How can a single binding face satisfy a surface on which greasy side chains, exposed backbone and charged groups lie side by side? This site on an autophagy-related protein from Pentapetalae poses that problem across strands, helices and loops. A partner must displace water from the nonpolar patches while compensating any polar group it buries. Here the partner is a nanobody (VHH), examined as a ranked series of variants. All structures and binding outcomes are computed predictions rather than experimental measurements.

Target sequence: MAKSSFKLEHPLERRQAEASRIREKYPDRIPVIVEKAERSDVPDIDKKKYLVPADLTVGQFVYVVRKRIKLSAEKAIFVFVKNTLPPTAAMMSAIYEENKDEDGFLYMTYSGENTFGLLH

Starting nanobody: EVQLVESGGGLVQAGGSLRLSCAASGFTFSDYIMDWYRQAPGKQRVVVASIFSDDWTVYSNSVKGRFTISRDNAKNTVYLQMNSLKPEDTAVYYCAAQDTYTWIGAVAYWGQGTQVTVSS

Predicted structure:
């Protein structure tokens, strides 16, 4: 069961207001919340809130996530949207339009394993 | 006091080149992701290029292949080499330093801007 701690910590009304405010201020960027999958043994990410250029690819954004968690080059990381691995060549804007939450954010979960659903 | 001072703008014919510079002071330049934004008349300000502290670069699709962002940490300066300029590139160009405290990718510091005008 994948639960967003950001959603648990912040009521919907406040999340919607923040997403609206940040989209107005940065209309050329995608607001993304990045969280670690439950029970994954990869390092925690130090910042979960990202404004991503709309034409950045998923693969390029995964590289940004690796840098934030300081993951060594030999270790794998998998980044999921709604329990599915998005195509690495897809543009973040396309992922956003297809998968944005009702609050206006795109939620992404990272894990050291490609077996989502076994990490609760 | 933080300052970002752009220079190198001007009038140029289509197909020409310009090199913009942004001199930074008042912060630890080498730690920051630096952006170039532009604002065309009547349009919103949009990011066109970013350079990370490790010199990894990202470009908008509208400038990819024509513009090159670079940095010189010894001189606290970020550059934008603009080649094959088109009238559509006419804008005020802004140097920006990214914020790392609330939203990764937001802007902590803005420059004053330099005008680039590309005539047909």
């Amino acid at each position: 069961m994948a639960k967003s701690s950001f959603k648990l910590e912040h009521p919907l009304e406040r999340r919607q207001a923040e997403a609206s405010r940040i989209r107005e201020k940065y209309p050329d960027r995608i607001p993304v919340i990045v969280e670690k999958a439950e029970r994954s043994d990869v390092p925690d990410i130090d910042k979960k809130k990202y404004l991503v250029p709309a034409d950045l690819t998923v693969g390029q954004f995964v590289y940004v996530v690796r840098k934030r968690i300081k993951l060594s080059a030999e270790k794998a990381i998998f980044v999921f949207v709604k329990n599915t691995l998005p195509p690495t060549a897809a543009m973040m804007s396309a992922i956003y339009e297809e998968n944005k939450d009702e609050d206006g954010f795109l939620y992404m979960t990272y894990s050291g394993e490609n077996t989502f659903g076994l990490l609760h | 006091e933080v300052q970002l001072v752009e220079s190198g703008g001007g009038l140029v014919q289509a197909g020409g080149s310009l090199r913009l510079s942004c001199a930074a002071s008042g912060f630890t330049f080498s730690d920051y992701i630096m952006d170039w934004y532009r604002q065309a008349p009547g349009k919103q300000r949009v990011v066109v290029a970013s350079i990370f502290s490790d010199d990894w670069t990202v470009y908008s699709n509208s400038v990819k292949g024509r513009f090159t962002i670079s940095r010189d940490n010894a001189k606290n300066t970020v550059y934008l080499q603009m080649n094959s300029l088109k009238p559509e590139d006419t804008a005020v160009y802004y140097c920006a330093a990214q914020d790392t405290y609330t939203w990764i990718g937001a802007v902590a510091y803005w420059g004053q801007g330099t005008q680039v005008t590309v005539s047909s």

Residues are numbered sequentially along each chain, not by an antibody scheme.

In the starting model, the nanobody's CDR3 loop lies along the target strand bearing Lys49 to Leu51, while CDR2 meets the helix bearing Tyr63, Val64 and Lys67. CDR1 and the framework engage target Pro27 to Arg29. Each step alters the template, meaning the best design so far, and is judged against it.

The first step, Thr100→Met, is strongly disfavored by the calculation. This CDR3 threonine only grazes target Lys47, yet with methionine the complex cannot be modelled reliably. A longer, unbranched side chain might crowd the interface or reshape the loop, but the slight original contact does not explain so large a loss.

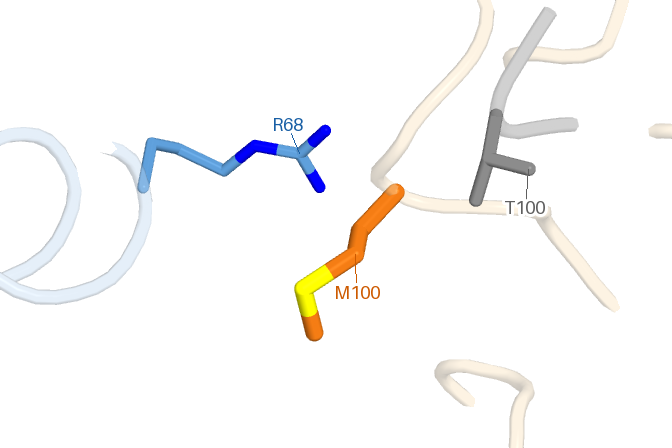
Thr100→Met beside target Arg68, with the old side chain in gray, the new one in orange and target residues in blue. Only one of the repeated predictions is pictured each time, with dashes for its possible hydrogen bonds; a bond that most other predictions lack is treated as absent in the text.

Asp54→Gln/Gly105→Glu is predicted to be severely damaging. In the template, Asp54 forms a salt bridge with target Lys67, and Gly105 makes a backbone hydrogen bond to target Arg29. The variant has no dependable docking geometry. Glutamine removes a charge, and glutamate adds charge and bulk where there was no side chain, so either could be responsible.

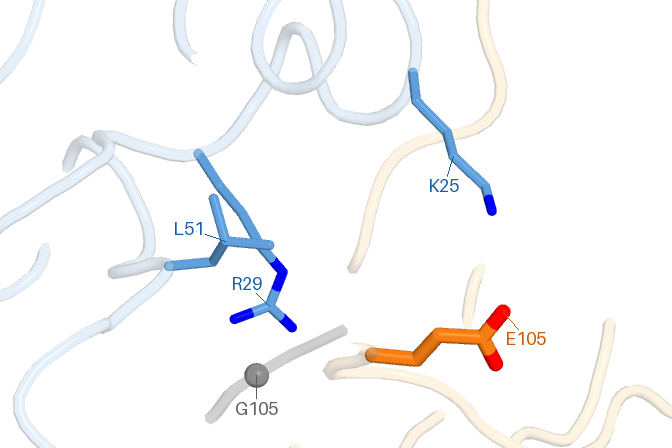
Gly105→Glu with target Lys25, Arg29 and Leu51.

Thr100→Lys/Ile104→Gly gives a much poorer predicted binder. Ile104 rests against target Lys47 and Tyr50 while its backbone pairs with that of target Lys49 and Leu51, and no clear arrangement replaces this in the variant. Glycine gives up the packing and may loosen the paired segment, while lysine brings positive charge toward a basic surface. The two effects cannot be separated.

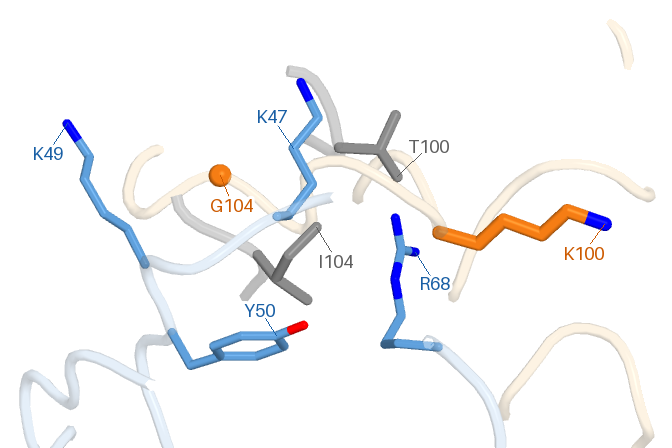
Thr100→Lys/Ile104→Gly with target Lys47, Lys49, Tyr50 and Arg68.

Trp103→Leu is heavily disfavored by the calculation. The tryptophan nestles among target Ile22, Pro31, Lys49, Tyr50, Leu51 and Phe105 and donates a hydrogen bond to target Glu18. With leucine, the nanobody's placement becomes uncertain. Hydrophobicity alone seems insufficient, presumably because leucine has neither the breadth of the indole ring nor its NH group.

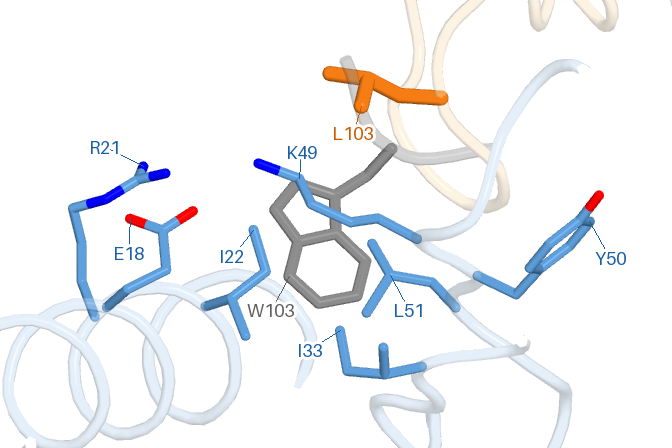
Trp103→Leu among target residues including Glu18, Ile22, Tyr50 and Leu51.

Ser53→Thr/Trp56→Leu is predicted to be advantageous, and the pair enters the template. Neither residue at position 53 keeps a steady hold on the target. At binder position 56, tryptophan lies against target Tyr63 and Val64, whereas leucine reaches Lys67 as well, suggesting that a compact aliphatic group suits this helix face. Elsewhere, binder Asn61 gains a hydrogen bond to the backbone of target Asp55, and Trp103 gains packing against target Glu18, although Asp54 loses its salt bridge. The gain belongs to the two changes jointly.

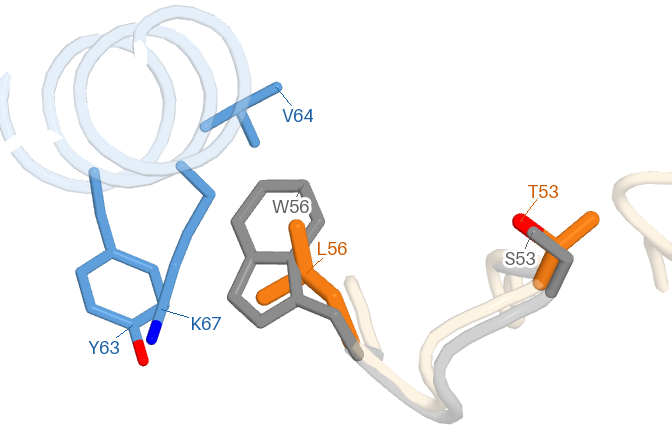
Ser53→Thr/Trp56→Leu with target Tyr63, Val64 and Lys67.

The binder changes Leu56→His/Tyr101→Arg are favored by the calculation, and both are carried forward. Histidine keeps the contacts with target Tyr63 and Lys67 but lets go of Val64. Tyr101 makes a backbone hydrogen bond to target Lys47, which arginine merely brushes. Since contacts diminish at both positions, they do not account for the improvement.

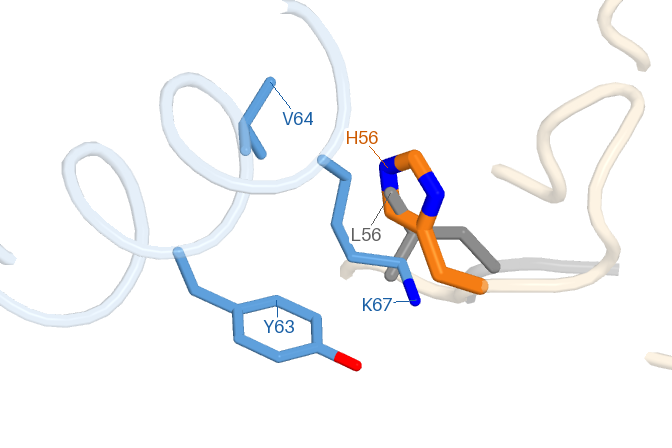
Binder Leu56→His with target Tyr63, Val64 and Lys67.

Arg101→Ser is predicted to be tolerated, ranking about level with the template, which keeps its arginine. Both residues make only glancing contact with target Lys47. That a small neutral side chain can stand in for a long cationic one suggests that neither reach nor positive charge matters much here.

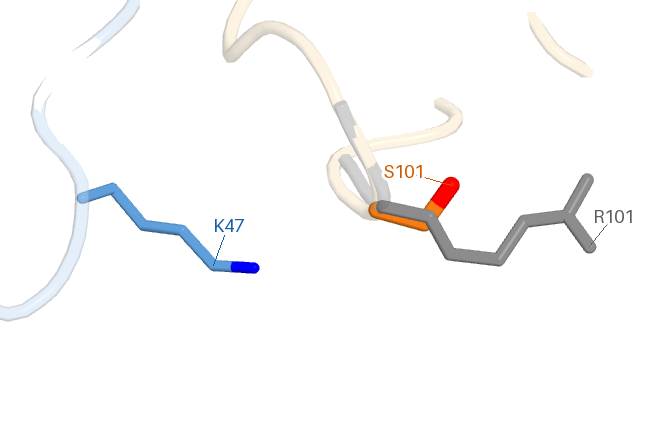
Arg101→Ser beside target Lys47.

With Thr102→Ile/Val107→Pro, the nanobody is a far poorer predicted binder. Thr102 hardly meets target Lys49, but Val107 both leans on target Tyr26 and makes a backbone hydrogen bond to it. The variant yields no trustworthy complex. Proline lacks an amide hydrogen and restricts the backbone, making it a plausible cause, though the isoleucine may contribute.

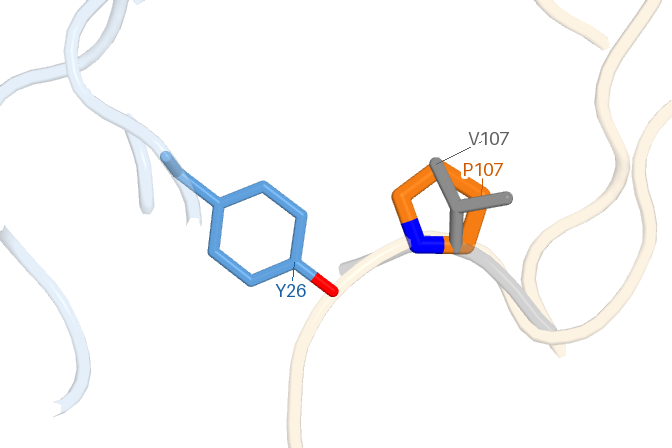
Val107→Pro beside target Tyr26.

Trp103→Ser is predicted to be highly damaging. In this template the indole retains its hydrogen bond and earlier packing, and also presses against target Glu18 and Ile33. With serine, the binding mode is unresolved. A short hydroxyl group probably leaves the pocket largely empty, and together with the leucine result this points to a need for a large, flat side chain.

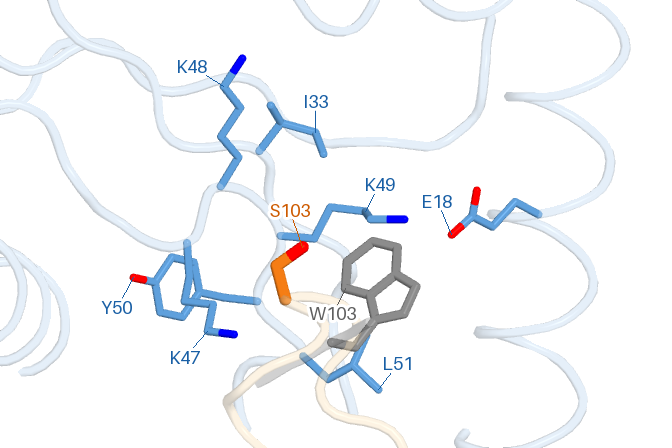
Trp103→Ser among target residues including Glu18, Ile33, Lys49 and Leu51.

The calculation strongly disfavors Phe52→Leu/Arg101→Gln. Phe52 sits against target Val64 and Arg101 skims target Lys47, while the variant cannot be placed with any assurance. Because position 101 accepts serine, suspicion falls on the loss of the aromatic ring, although neither change is tested alone.

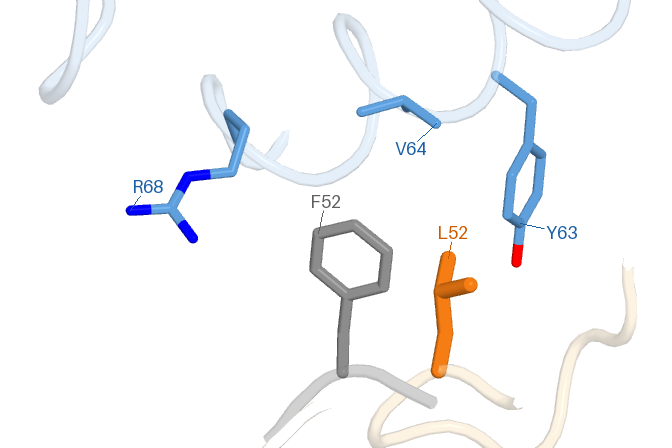
Phe52→Leu with target Tyr63, Val64 and Arg68.

Asp54→Ile/Tyr59→Leu makes a poorer predicted binder. Asp54 now has only a marginal contact with target Lys67, and isoleucine has no lasting contact at all. Tyr59 lightly touches target Leu56 and Gln60, of which leucine retains just Gln60. Binder His56 also stops packing against target Lys67, so these peripheral residues may help to position CDR2 on the helix.

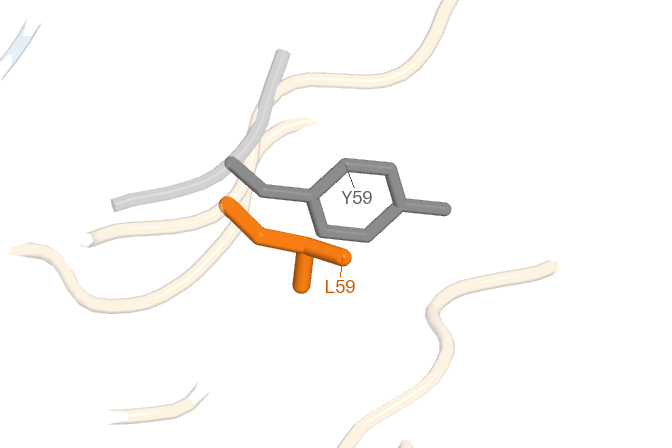
Tyr59→Leu, with no target residue near enough to be drawn.

Ile33→Leu/Asp35→Pro is sharply disfavored by the calculation. Binder Ile33 has no persistent partner on the target, whereas Asp35 forms a salt bridge with target Arg29. No convincing complex emerges for the variant. Proline removes the carboxylate and could also distort the nanobody's backbone, and an effect of the leucine cannot be excluded.

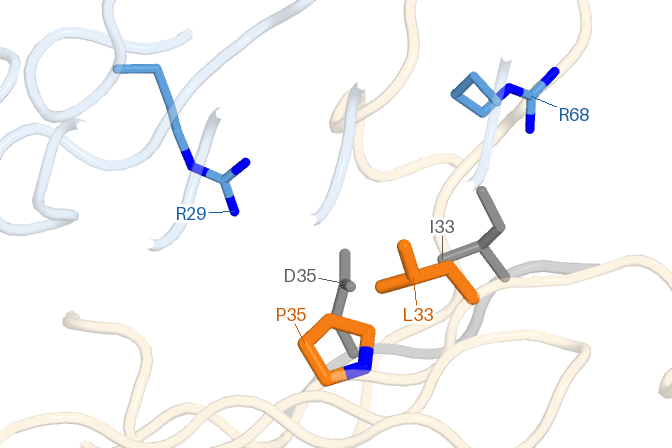
Ile33→Leu/Asp35→Pro with target Arg29 and Arg68.

Asp35→Ile by itself is predicted to be very damaging. The aspartate's salt bridge to target Arg29 can no longer form, and the model loses its well-defined orientation. Placing hydrocarbon beside a guanidinium group probably leaves that charge poorly compensated, a reading that also fits the proline variant.

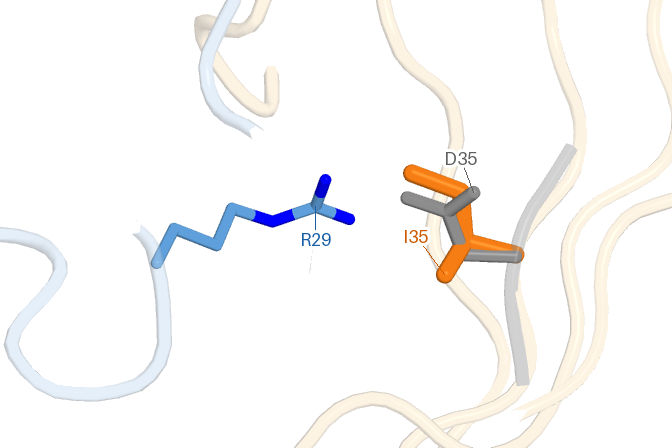
Asp35→Ile beside target Arg29.

His56→Leu yields a better predicted binder, which becomes the template. Leucine keeps histidine's contacts with target Tyr63 and Lys67 and recovers Val64, although binder Phe52 ceases to pack against that valine. An aliphatic side chain apparently matches this nonpolar patch better than the more polar imidazole. The new template differs from the one made in the fifth step only by Tyr101→Arg, which isolates that change as advantageous in the calculation. Since serine does about as well as arginine, the benefit may lie in removing tyrosine.

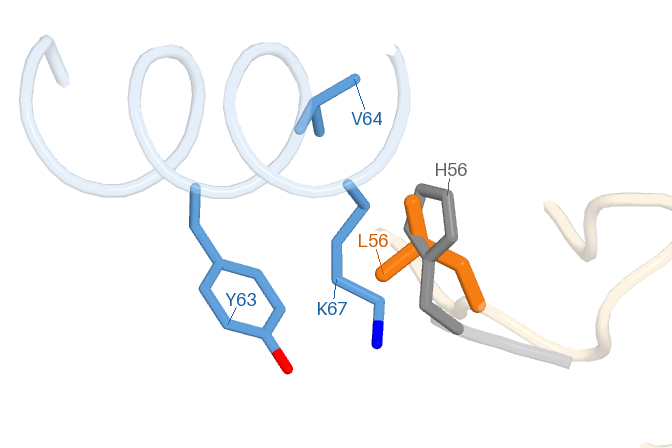
His56→Leu with target Tyr63, Val64 and Lys67.

Val58→Trp/Gly105→Ser is strongly disfavored by the calculation. Val58 lies against target Leu56, and Gly105 sits at the edge of contact with target Tyr26, Arg29 and Leu51. The variant's geometry is too uncertain for new contacts to be assigned. Both changes add volume, so crowding is a reasonable inference, but it could arise at either position.

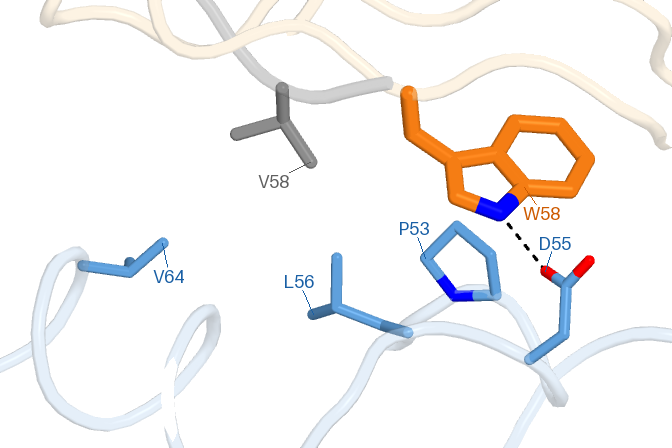
Val58→Trp with target Pro53, Asp55, Leu56 and Val64.

Ile104→Trp produces a much poorer predicted binder. Isoleucine combines packing against target Lys47 and Tyr50 with backbone pairing to target Lys49 and Leu51, and tryptophan gives no credible bound structure. A β-branched residue favors an extended backbone, and the indole may be too large for the space. The earlier glycine variant, though it carries a second change, is consistent with a need for intermediate size.

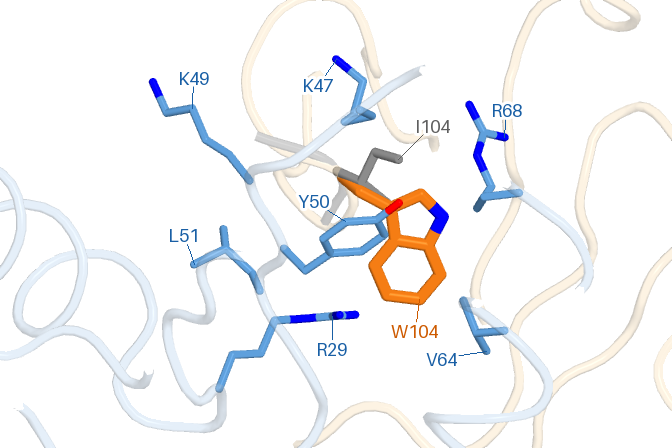
Ile104→Trp among target residues including Lys47, Lys49, Tyr50 and Leu51.

The best design of the series is the template left by His56→Leu. It differs from the start by Ser53→Thr/Trp56→Leu/Tyr101→Arg and is a far better predicted binder, with a confidently modelled interface.

Final nanobody: EVQLVESGGGLVQAGGSLRLSCAASGFTFSDYIMDWYRQAPGKQRVVVASIFTDDLTVYSNSVKGRFTISRDNAKNTVYLQMNSLKPEDTAVYYCAAQDTRTWIGAVAYWGQGTQVTVSS

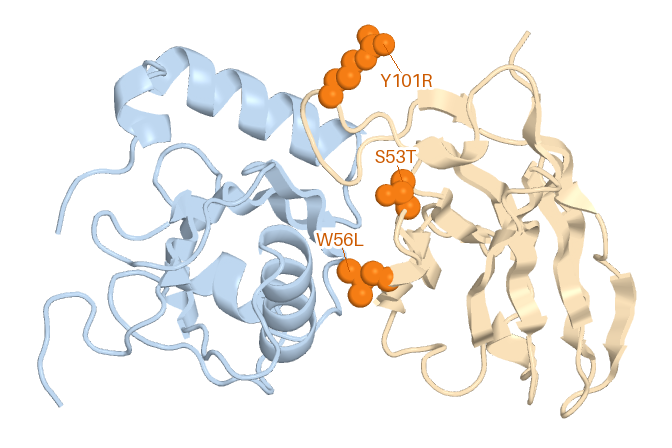
The whole final complex, with the target in pale blue, the binder in pale orange and the side chains that differ from the start as orange spheres.

For this target, the predictions favor a CDR3 that pairs its backbone with target Lys49 and Leu51 and anchors itself through closely fitted side chains. Binder position 103 calls for tryptophan, which fills a largely nonpolar pocket and hydrogen-bonds to target Glu18, and position 104 for a medium-sized branched residue such as isoleucine. A carboxylate is favored at position 35, opposite target Arg29, and leucine at position 56, against target Tyr63, Val64 and Lys67. Around these, binder Val58 covers target Leu56, Ala106 and Val107 meet target Tyr26, and framework residues Tyr37, Val47 and Asn61 hydrogen-bond to target Arg29, Asp28 and Asp55, respectively. Position 101 accepts either arginine or serine.

The predictions argue against shrinking binder Trp103, enlarging Ile104 to tryptophan, making Asp35 nonpolar or replacing Thr100 with methionine. On the weaker evidence of paired changes, they also favor keeping Gly105 and Val58 small, retaining Phe52, Asp54 and Tyr59, and avoiding proline at positions 35 and 107.